User: The target is the bacterial thiol-disulfide oxidoreductase ResA.

Target sequence: MSHTYLFRFWTLVVTAMFAFCAGAALKEGKTIPSFQTPLLDGKTASVAVEKGRLTMRLKDRKGNTTLQPKVLVLDFWATWCGPCHVASKWLTQLYQRYRGKGLVVLGISIDEDGRASVAPFVREHRTPYLVGLDPKATVANRFLIEGLPTIYVVNSKGVIVATFEGLPDDPKALEKAIQQAGLR

Starting binder sequence: MESVWDIFEELWRVAVRYMRGEISEEEYLEEVRRLRERMSRLASRRERLMWIAFLAYVKYRIKRYLAER

Predicted structure:
């Protein structure tokens, strides 16, 4: 048995996790598909375009809260994804700047063990925005996610204004897209 | 307080400057060496493994950028 078994296994896992395929994600101008995701806080988020308006419903056993963001940022990420941590830092800063102006951020984790890995991360980073769990990658597959991070900036009509496959060059690129999508 | 993730962000910022021609390859490699030294002092074993993977990601992004010029 080779003493390099753990190195080879870990290397293959890490390399596969960072494989990127340019142009595979949903393109600008497309309307997002509807989807549901359980949230870290125990609610379920249902996102769809209703009567031409992007609508997010947050539901638990007691009721339903409806949000209609001016801009929705979808961040597909994982706790083991190094560049995702940088993007999360930037999204936290942007969310705090625009939270009262109609920005909603939903970070969707593809961590296979779900809450077990994601909850400690959110606590450590003090993530202030919504965090969804997608341990089977069902939502990620619907959005054609082939690499991490992938960030969609979505306007109030549910139309993708910008897609970032991998880290944006800097947080100003994300902010410009958010402003173009409807927050000035 | 400096965190491991601040070092990740710095590497990306330096890489972007290099890709834009704002610093030379020699300057870029020296910054990477300096960041790696800081990482070795701060990072847990898991964080060091994530750092290695992030370096590979950054190298890939640089290669792709230069091929598309």
């Amino acid at each position: 048995m080779s003493h390099t078994y753990l190195f080879r296994f870990w290397t293959l896992v890490v390399t596969a996790m960072f494989a990127f395929c340019a142009g595979a994600a949903l393109k600008e101008g497309k309307t997002i598909p509807s989807f549901q995701t359980p949230l870290l806080d125990g609610k379920t988020a249902s996102v769809a375009v209703e009567k031409g308006r992007l609508t997010m419903r947050l539901k638990d056993r007691k009721g339903n809260t409806t949000l209609q963001p001016k801009v929705l940022v979808l961040d597909f990420w994982a706790t083991w994804c190094g560049p995702c941590h940088v993007a999360s830092k930037w999204l936290t800063q942007l969310y705090q700047r625009y939270r009262g102006k109609g920005l909603v951020v939903l970070g969707i984790s593809i961590d296979e063990d779900g809450r077990a890995s994601v909850a400690p991360f959110v606590r450590e980073h003090r993530t202030p925005y919504l965090v969804g769990l997608d341990p089977k990658a069902t939502v990620a597959n619907r959005f054609l996610i082939e690499g991490l991070p992938t960030i969609y900036v979505v306007n109030s009509k549910g139309v993708i204004v910008a897609t970032f496959e991998g880290l944006p060059d800097d947080p100003k690129a994300l902010e410009k897209a958010i402003q173009q999508a409807g927050l000035r | 307080m400096e965190s491991v993730w601040d070092i990740f962000e710095e590497l990306w910022r330096v890489a972007v400057r290099y890709m834009r021609g704002e610093i030379s390859e020699e300057e870029y490699l020296e910054e990477v060496r300096r960041l790696r030294e800081r990482m070795s002092r701060l990072a847990s074993r898991r964080e060091r493994l994530m750092w290695i993977a992030f370096l590979a990601y950054v190298k890939y992004r640089i290669k792709r950028y230069l091929a598309e010029r």

All structures and binding effects here are computed, and only experiments could confirm them.

What happens with phenylalanine in place of the binder's Trp12 and glycine in place of Ala53?

Model: The starting design, our first reference, has no reliable placement on the target, so neither residue has known partners. The pair is expected to hurt. The variant's placement is also uncertain, leaving no contacts to explain why.

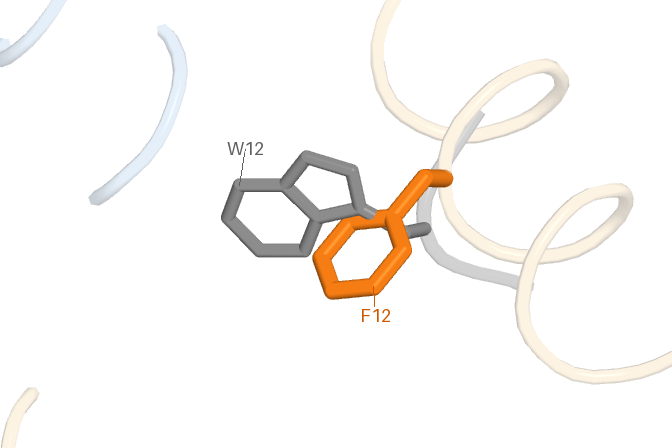
Phenylalanine in place of Trp12, with the old binder overlaid on the new pose; close-ups show old side chains gray, new ones orange and target residues, absent here, blue. Here and below, any dashes link polar atoms that lie close in one sampled model; some don't hold up in repeat predictions, and the text doesn't count them.

User: How about alanine in place of Arg46 and lysine in place of Leu49?

Model: These third-helix residues likewise have no assignable partners. The variant is a better predicted binder and becomes the reference. It now has a credible pose, though neither new residue consistently touches the target, so the benefit may be indirect.

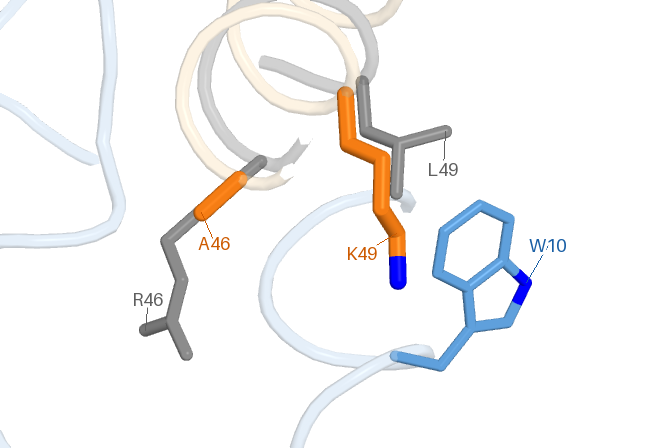
Alanine in place of Arg46 and lysine in place of Leu49, with target Trp10.

User: What about leucine in place of Phe8, glutamine in place of Glu9 and methionine in place of Ala53?

Model: In the first helix, Phe8 rests on target Gly82. Glu9 lies against target Val86, Lys89 and Trp90, forming a salt bridge with the lysine and a hydrogen bond with the tryptophan. Ala53 has no regular partner. Together the mutations are expected to hurt badly. The pose becomes unreliable, perhaps because neighboring anchors change at once.

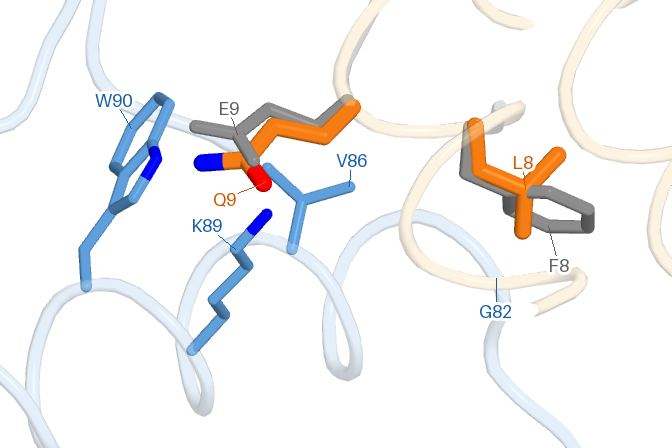
Leucine in place of Phe8 and glutamine in place of Glu9, overlaid on the earlier pose with target Gly82, Val86, Lys89 and Trp90.

User: And aspartate in place of Arg61?

Model: From the third helix, Arg61 hydrogen-bonds to the backbone of target Leu167. This variant is a much poorer predicted binder, with no dependable pose. Aspartate probably cannot replace that bond, and it brings negative charge toward an acidic target loop.

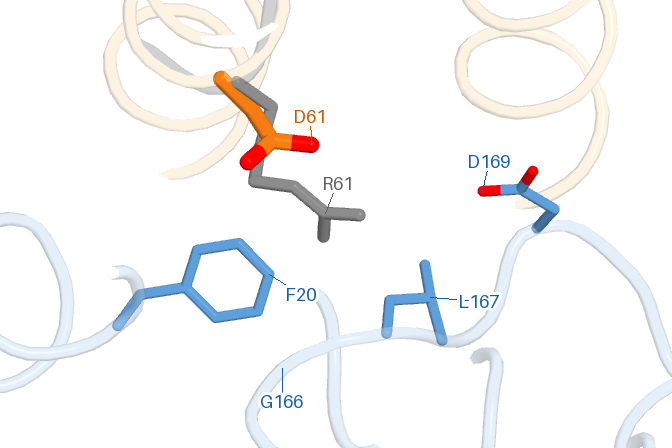
Aspartate in place of Arg61, overlaid on the earlier pose with target Phe20, Gly166, Leu167 and Asp169.

User: What does tryptophan in place of Phe54 do?

Model: Phe54, in the third helix, sits against target Gly82 and Pro83. The mutation is expected to hurt. The binder's placement becomes uncertain, possibly because the larger ring crowds the start of that target helix.

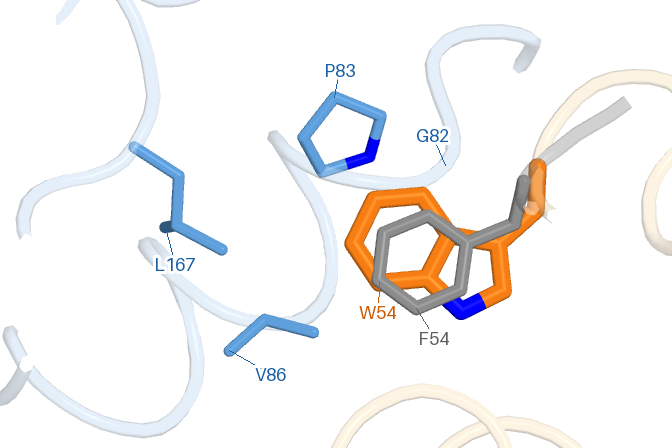
Tryptophan in place of Phe54, with target Gly82, Pro83, Val86 and Leu167.

User: What about glutamine in place of Glu9 by itself?

Model: The reference still has Glu9 contacting target Val86, Lys89 and Trp90. Even alone, this mutation makes a far poorer predicted binder, without a trustworthy pose. Glutamine is similar in size but neutral, which suggests the salt bridge to Lys89 matters.

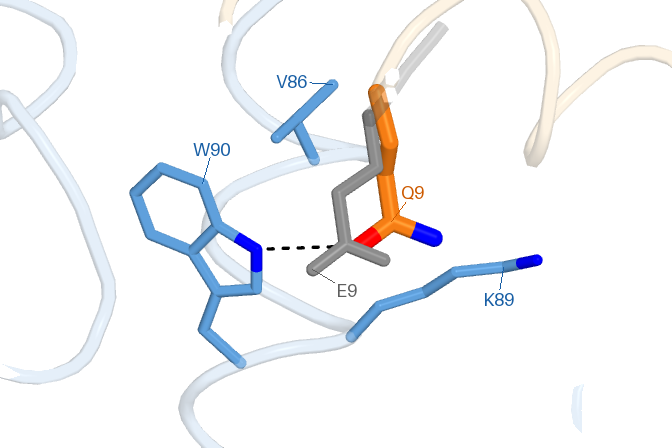
Glutamine in place of Glu9, with target Val86, Lys89 and Trp90.

User: And leucine in place of Phe54?

Model: Here the ring covering target Gly82 and Pro83 gives way to a smaller, branched side chain. That is expected to help, and the variant becomes the reference. Leu54 touches just Gly82, and the binder shifts. Its Phe8 moves onto Pro83, while its Trp5 meets Gly82 and switches its hydrogen bond from target His125 to His85. Less bulk may let the helices settle more comfortably.

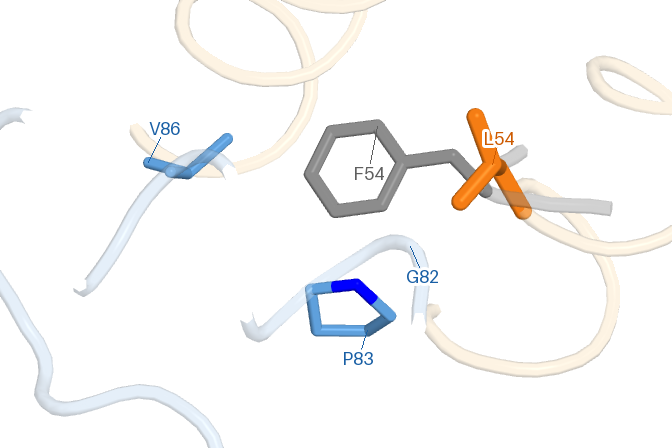
Leucine in place of Phe54, with target Gly82, Pro83 and Val86.

User: How do glutamate in place of Val16 and alanine in place of Leu54 fare?

Model: Val16, in the first helix, leans on target Asp169, and Leu54 on target Gly82. The combination is expected to hurt greatly, and no convincing pose remains. Glutamate may repel Asp169, alanine may be too short to reach Gly82, or both.

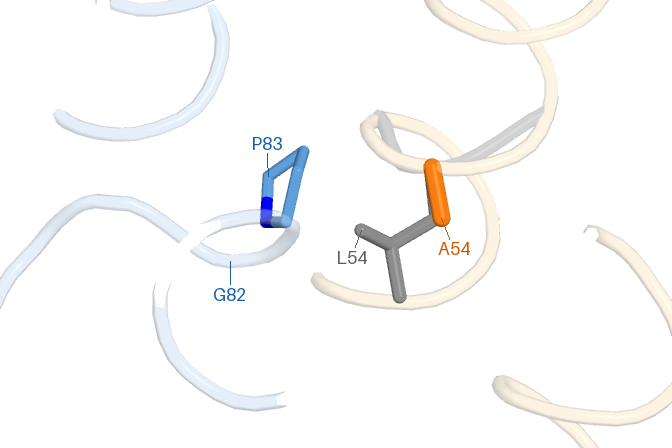
Alanine in place of Leu54, overlaid on the earlier pose with target Gly82 and Pro83.

User: What about isoleucine in place of Met50, histidine in place of Leu54 and arginine in place of Tyr65?

Model: Along the third helix, Met50 grazes target Leu6, Leu54 contacts target Gly82, and Tyr65 has no consistent partner. This variant is a much better predicted binder and takes over as the reference. Ile50 nestles against target Trp80, His54 covers Gly82 and Pro83, and Arg65 forms a salt bridge with Asp169. The pose shifts, returning binder Trp5 to His125 and Phe8 to Gly82. Hydrophobic packing, a compact ring and charge pairing could all contribute, but their shares cannot be separated.

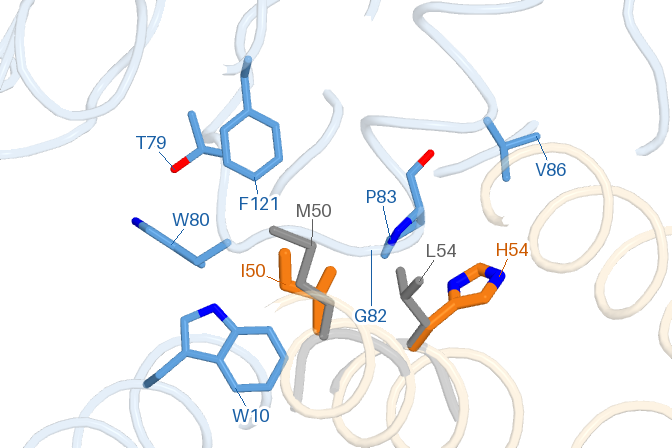
Isoleucine in place of Met50 and histidine in place of Leu54, with the old binder overlaid on the new pose, near target Trp10, Trp80, Gly82 and Pro83.

User: And alanine in place of Ile52?

Model: Ile52, also in the third helix, makes no lasting target contact. The mutation is expected to help, so it joins the reference. Ala52 has no partner either, so contacts do not explain the gain, though alanine generally favors helices.

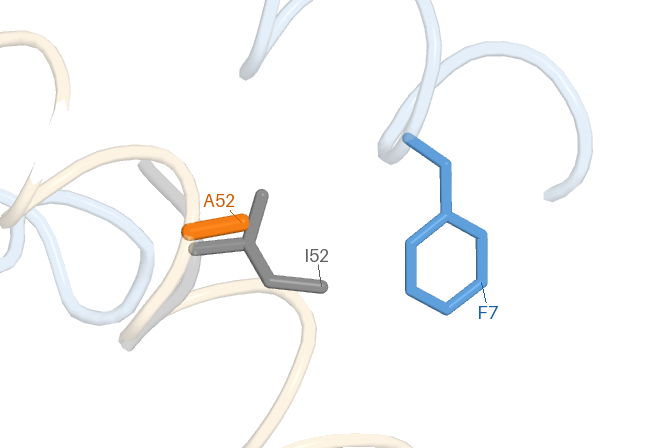
Alanine in place of Ile52, with target Phe7.

User: What happens with lysine in place of Arg20 and alanine in place of His54?

Model: Arg20, in the first helix, forms salt bridges with target Asp169 and Asp170, while His54 lies over target Gly82 and Pro83. The result is a far poorer predicted binder. Lys20 pairs only with Asp169, Ala54 loses steady contact, and the shifted pose takes binder Trp5 off target His125. Arginine's broad charged tip may span the aspartates better, but the shortened residue 54 could equally be responsible.

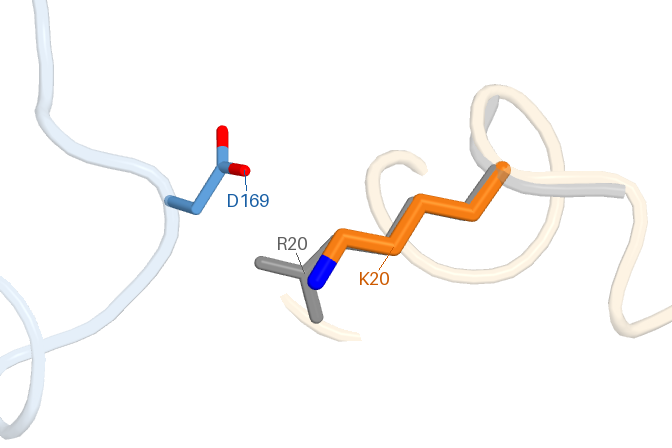
Lysine in place of Arg20, with the old binder overlaid on the new pose beside target Asp169.

User: How about tryptophan in place of Phe8?

Model: Phe8 rests against target Gly82. Enlarging it is expected to hurt considerably. Trp8 contacts target His85 instead, binder Trp5 reaches Ser88 and Lys89, and binder Tyr57 loses its packing against Leu167. The bigger ring seems to push the binder out of position.

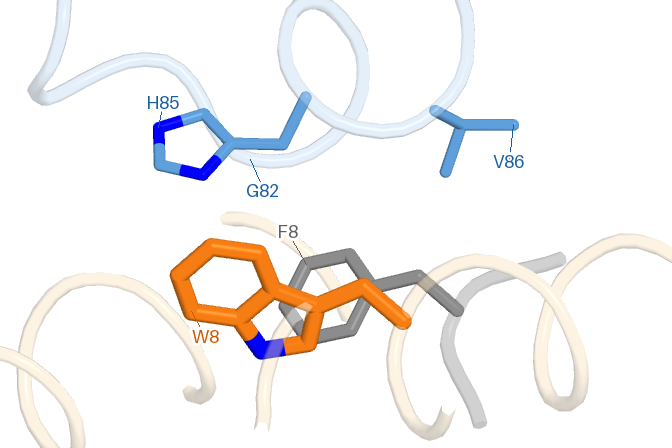
Tryptophan in place of Phe8, with target Gly82, His85 and Val86.

User: And tyrosine in place of Lys49?

Model: Lys49 has no persistent target partner. With tyrosine, the design is a much poorer predicted binder. Tyr49 touches target Leu6 and the pose moves, so this added contact may come at the expense of the overall fit.

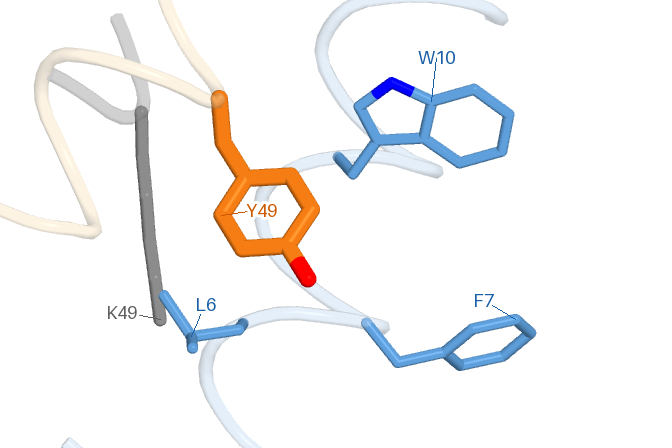
Tyrosine in place of Lys49, with target Leu6, Phe7 and Trp10.

User: What about serine in place of Arg13 and methionine in place of Lys49?

Model: Neither Arg13, in the first helix, nor Lys49 regularly touches the target. These mutations are expected to hurt. The replacements make no steady contacts either, leaving the cause unclear, although both remove a positive charge.

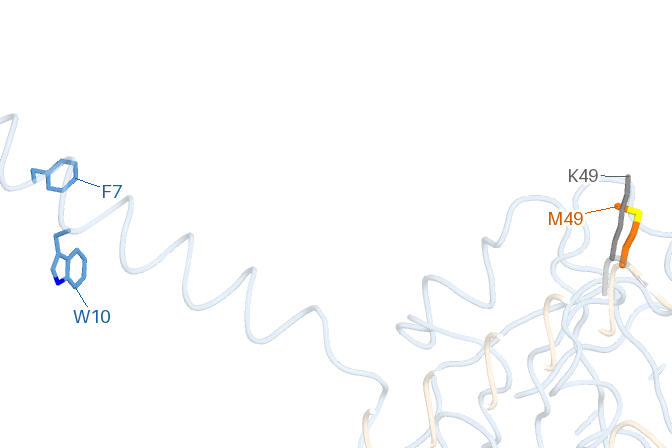
Methionine in place of Lys49, with target Phe7 and Trp10.

User: And asparagine in place of Arg36 with glycine in place of Ala53?

Model: Arg36, in the second helix, and Ala53, in the third, both lack stable target contacts. The variant is a better predicted binder and becomes the reference. Neither new residue gains a partner, so the contacts offer no explanation. Gly53 also appeared in the unfavorable pairing with Phe12, and its own effect remains unknown.

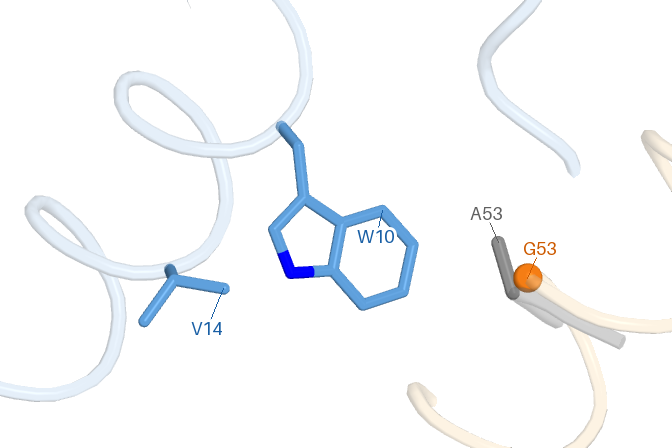
Glycine in place of Ala53, with target Trp10 and Val14.

User: Which design is best overall, and what does this target want?

Model: That last variant is best, a far better predicted binder than the start, with a confidently modelled interface.

Its sequence is: MESVWDIFEELWRVAVRYMRGEISEEEYLEEVRRLNERMSRLASRAERKIWAGHLAYVKYRIKRRLAER

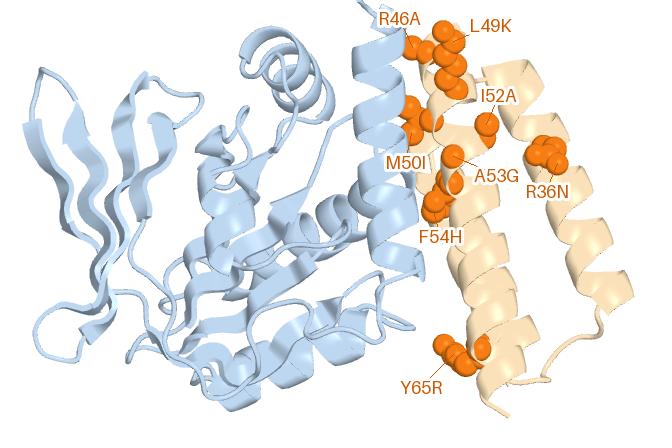
The final complex, with the target pale blue, the binder pale orange and side chains that differ from the start as orange spheres.

The predictions favor a binder whose first and third helices carry the interface. Near the target helix beginning at Gly82, they favor phenylalanine at binder position 8 and a medium-sized residue such as histidine or leucine at 54. Negative charge at position 9 suits target Lys89, which binder Asp6 also pairs with. The target's Leu167 to Asp170 loop suits Arg61, which bonds to its backbone, and Arg20 and Arg65, which meet its aspartates, though those last two were never changed alone.

The modelled interface also places binder Trp5 against target His85 and His125, Trp12 against Trp90 and the Leu167 loop, Val16 against Asp169, Ile50 against Trp80, and Tyr57 against Pro83 and Leu167.

The predictions argue against tryptophan at 8 or 54, tyrosine at 49, neutralizing Glu9 and putting aspartate at 61. Less certainly, since other mutations came with them, they disfavor glutamate at 16 and alanine at 54.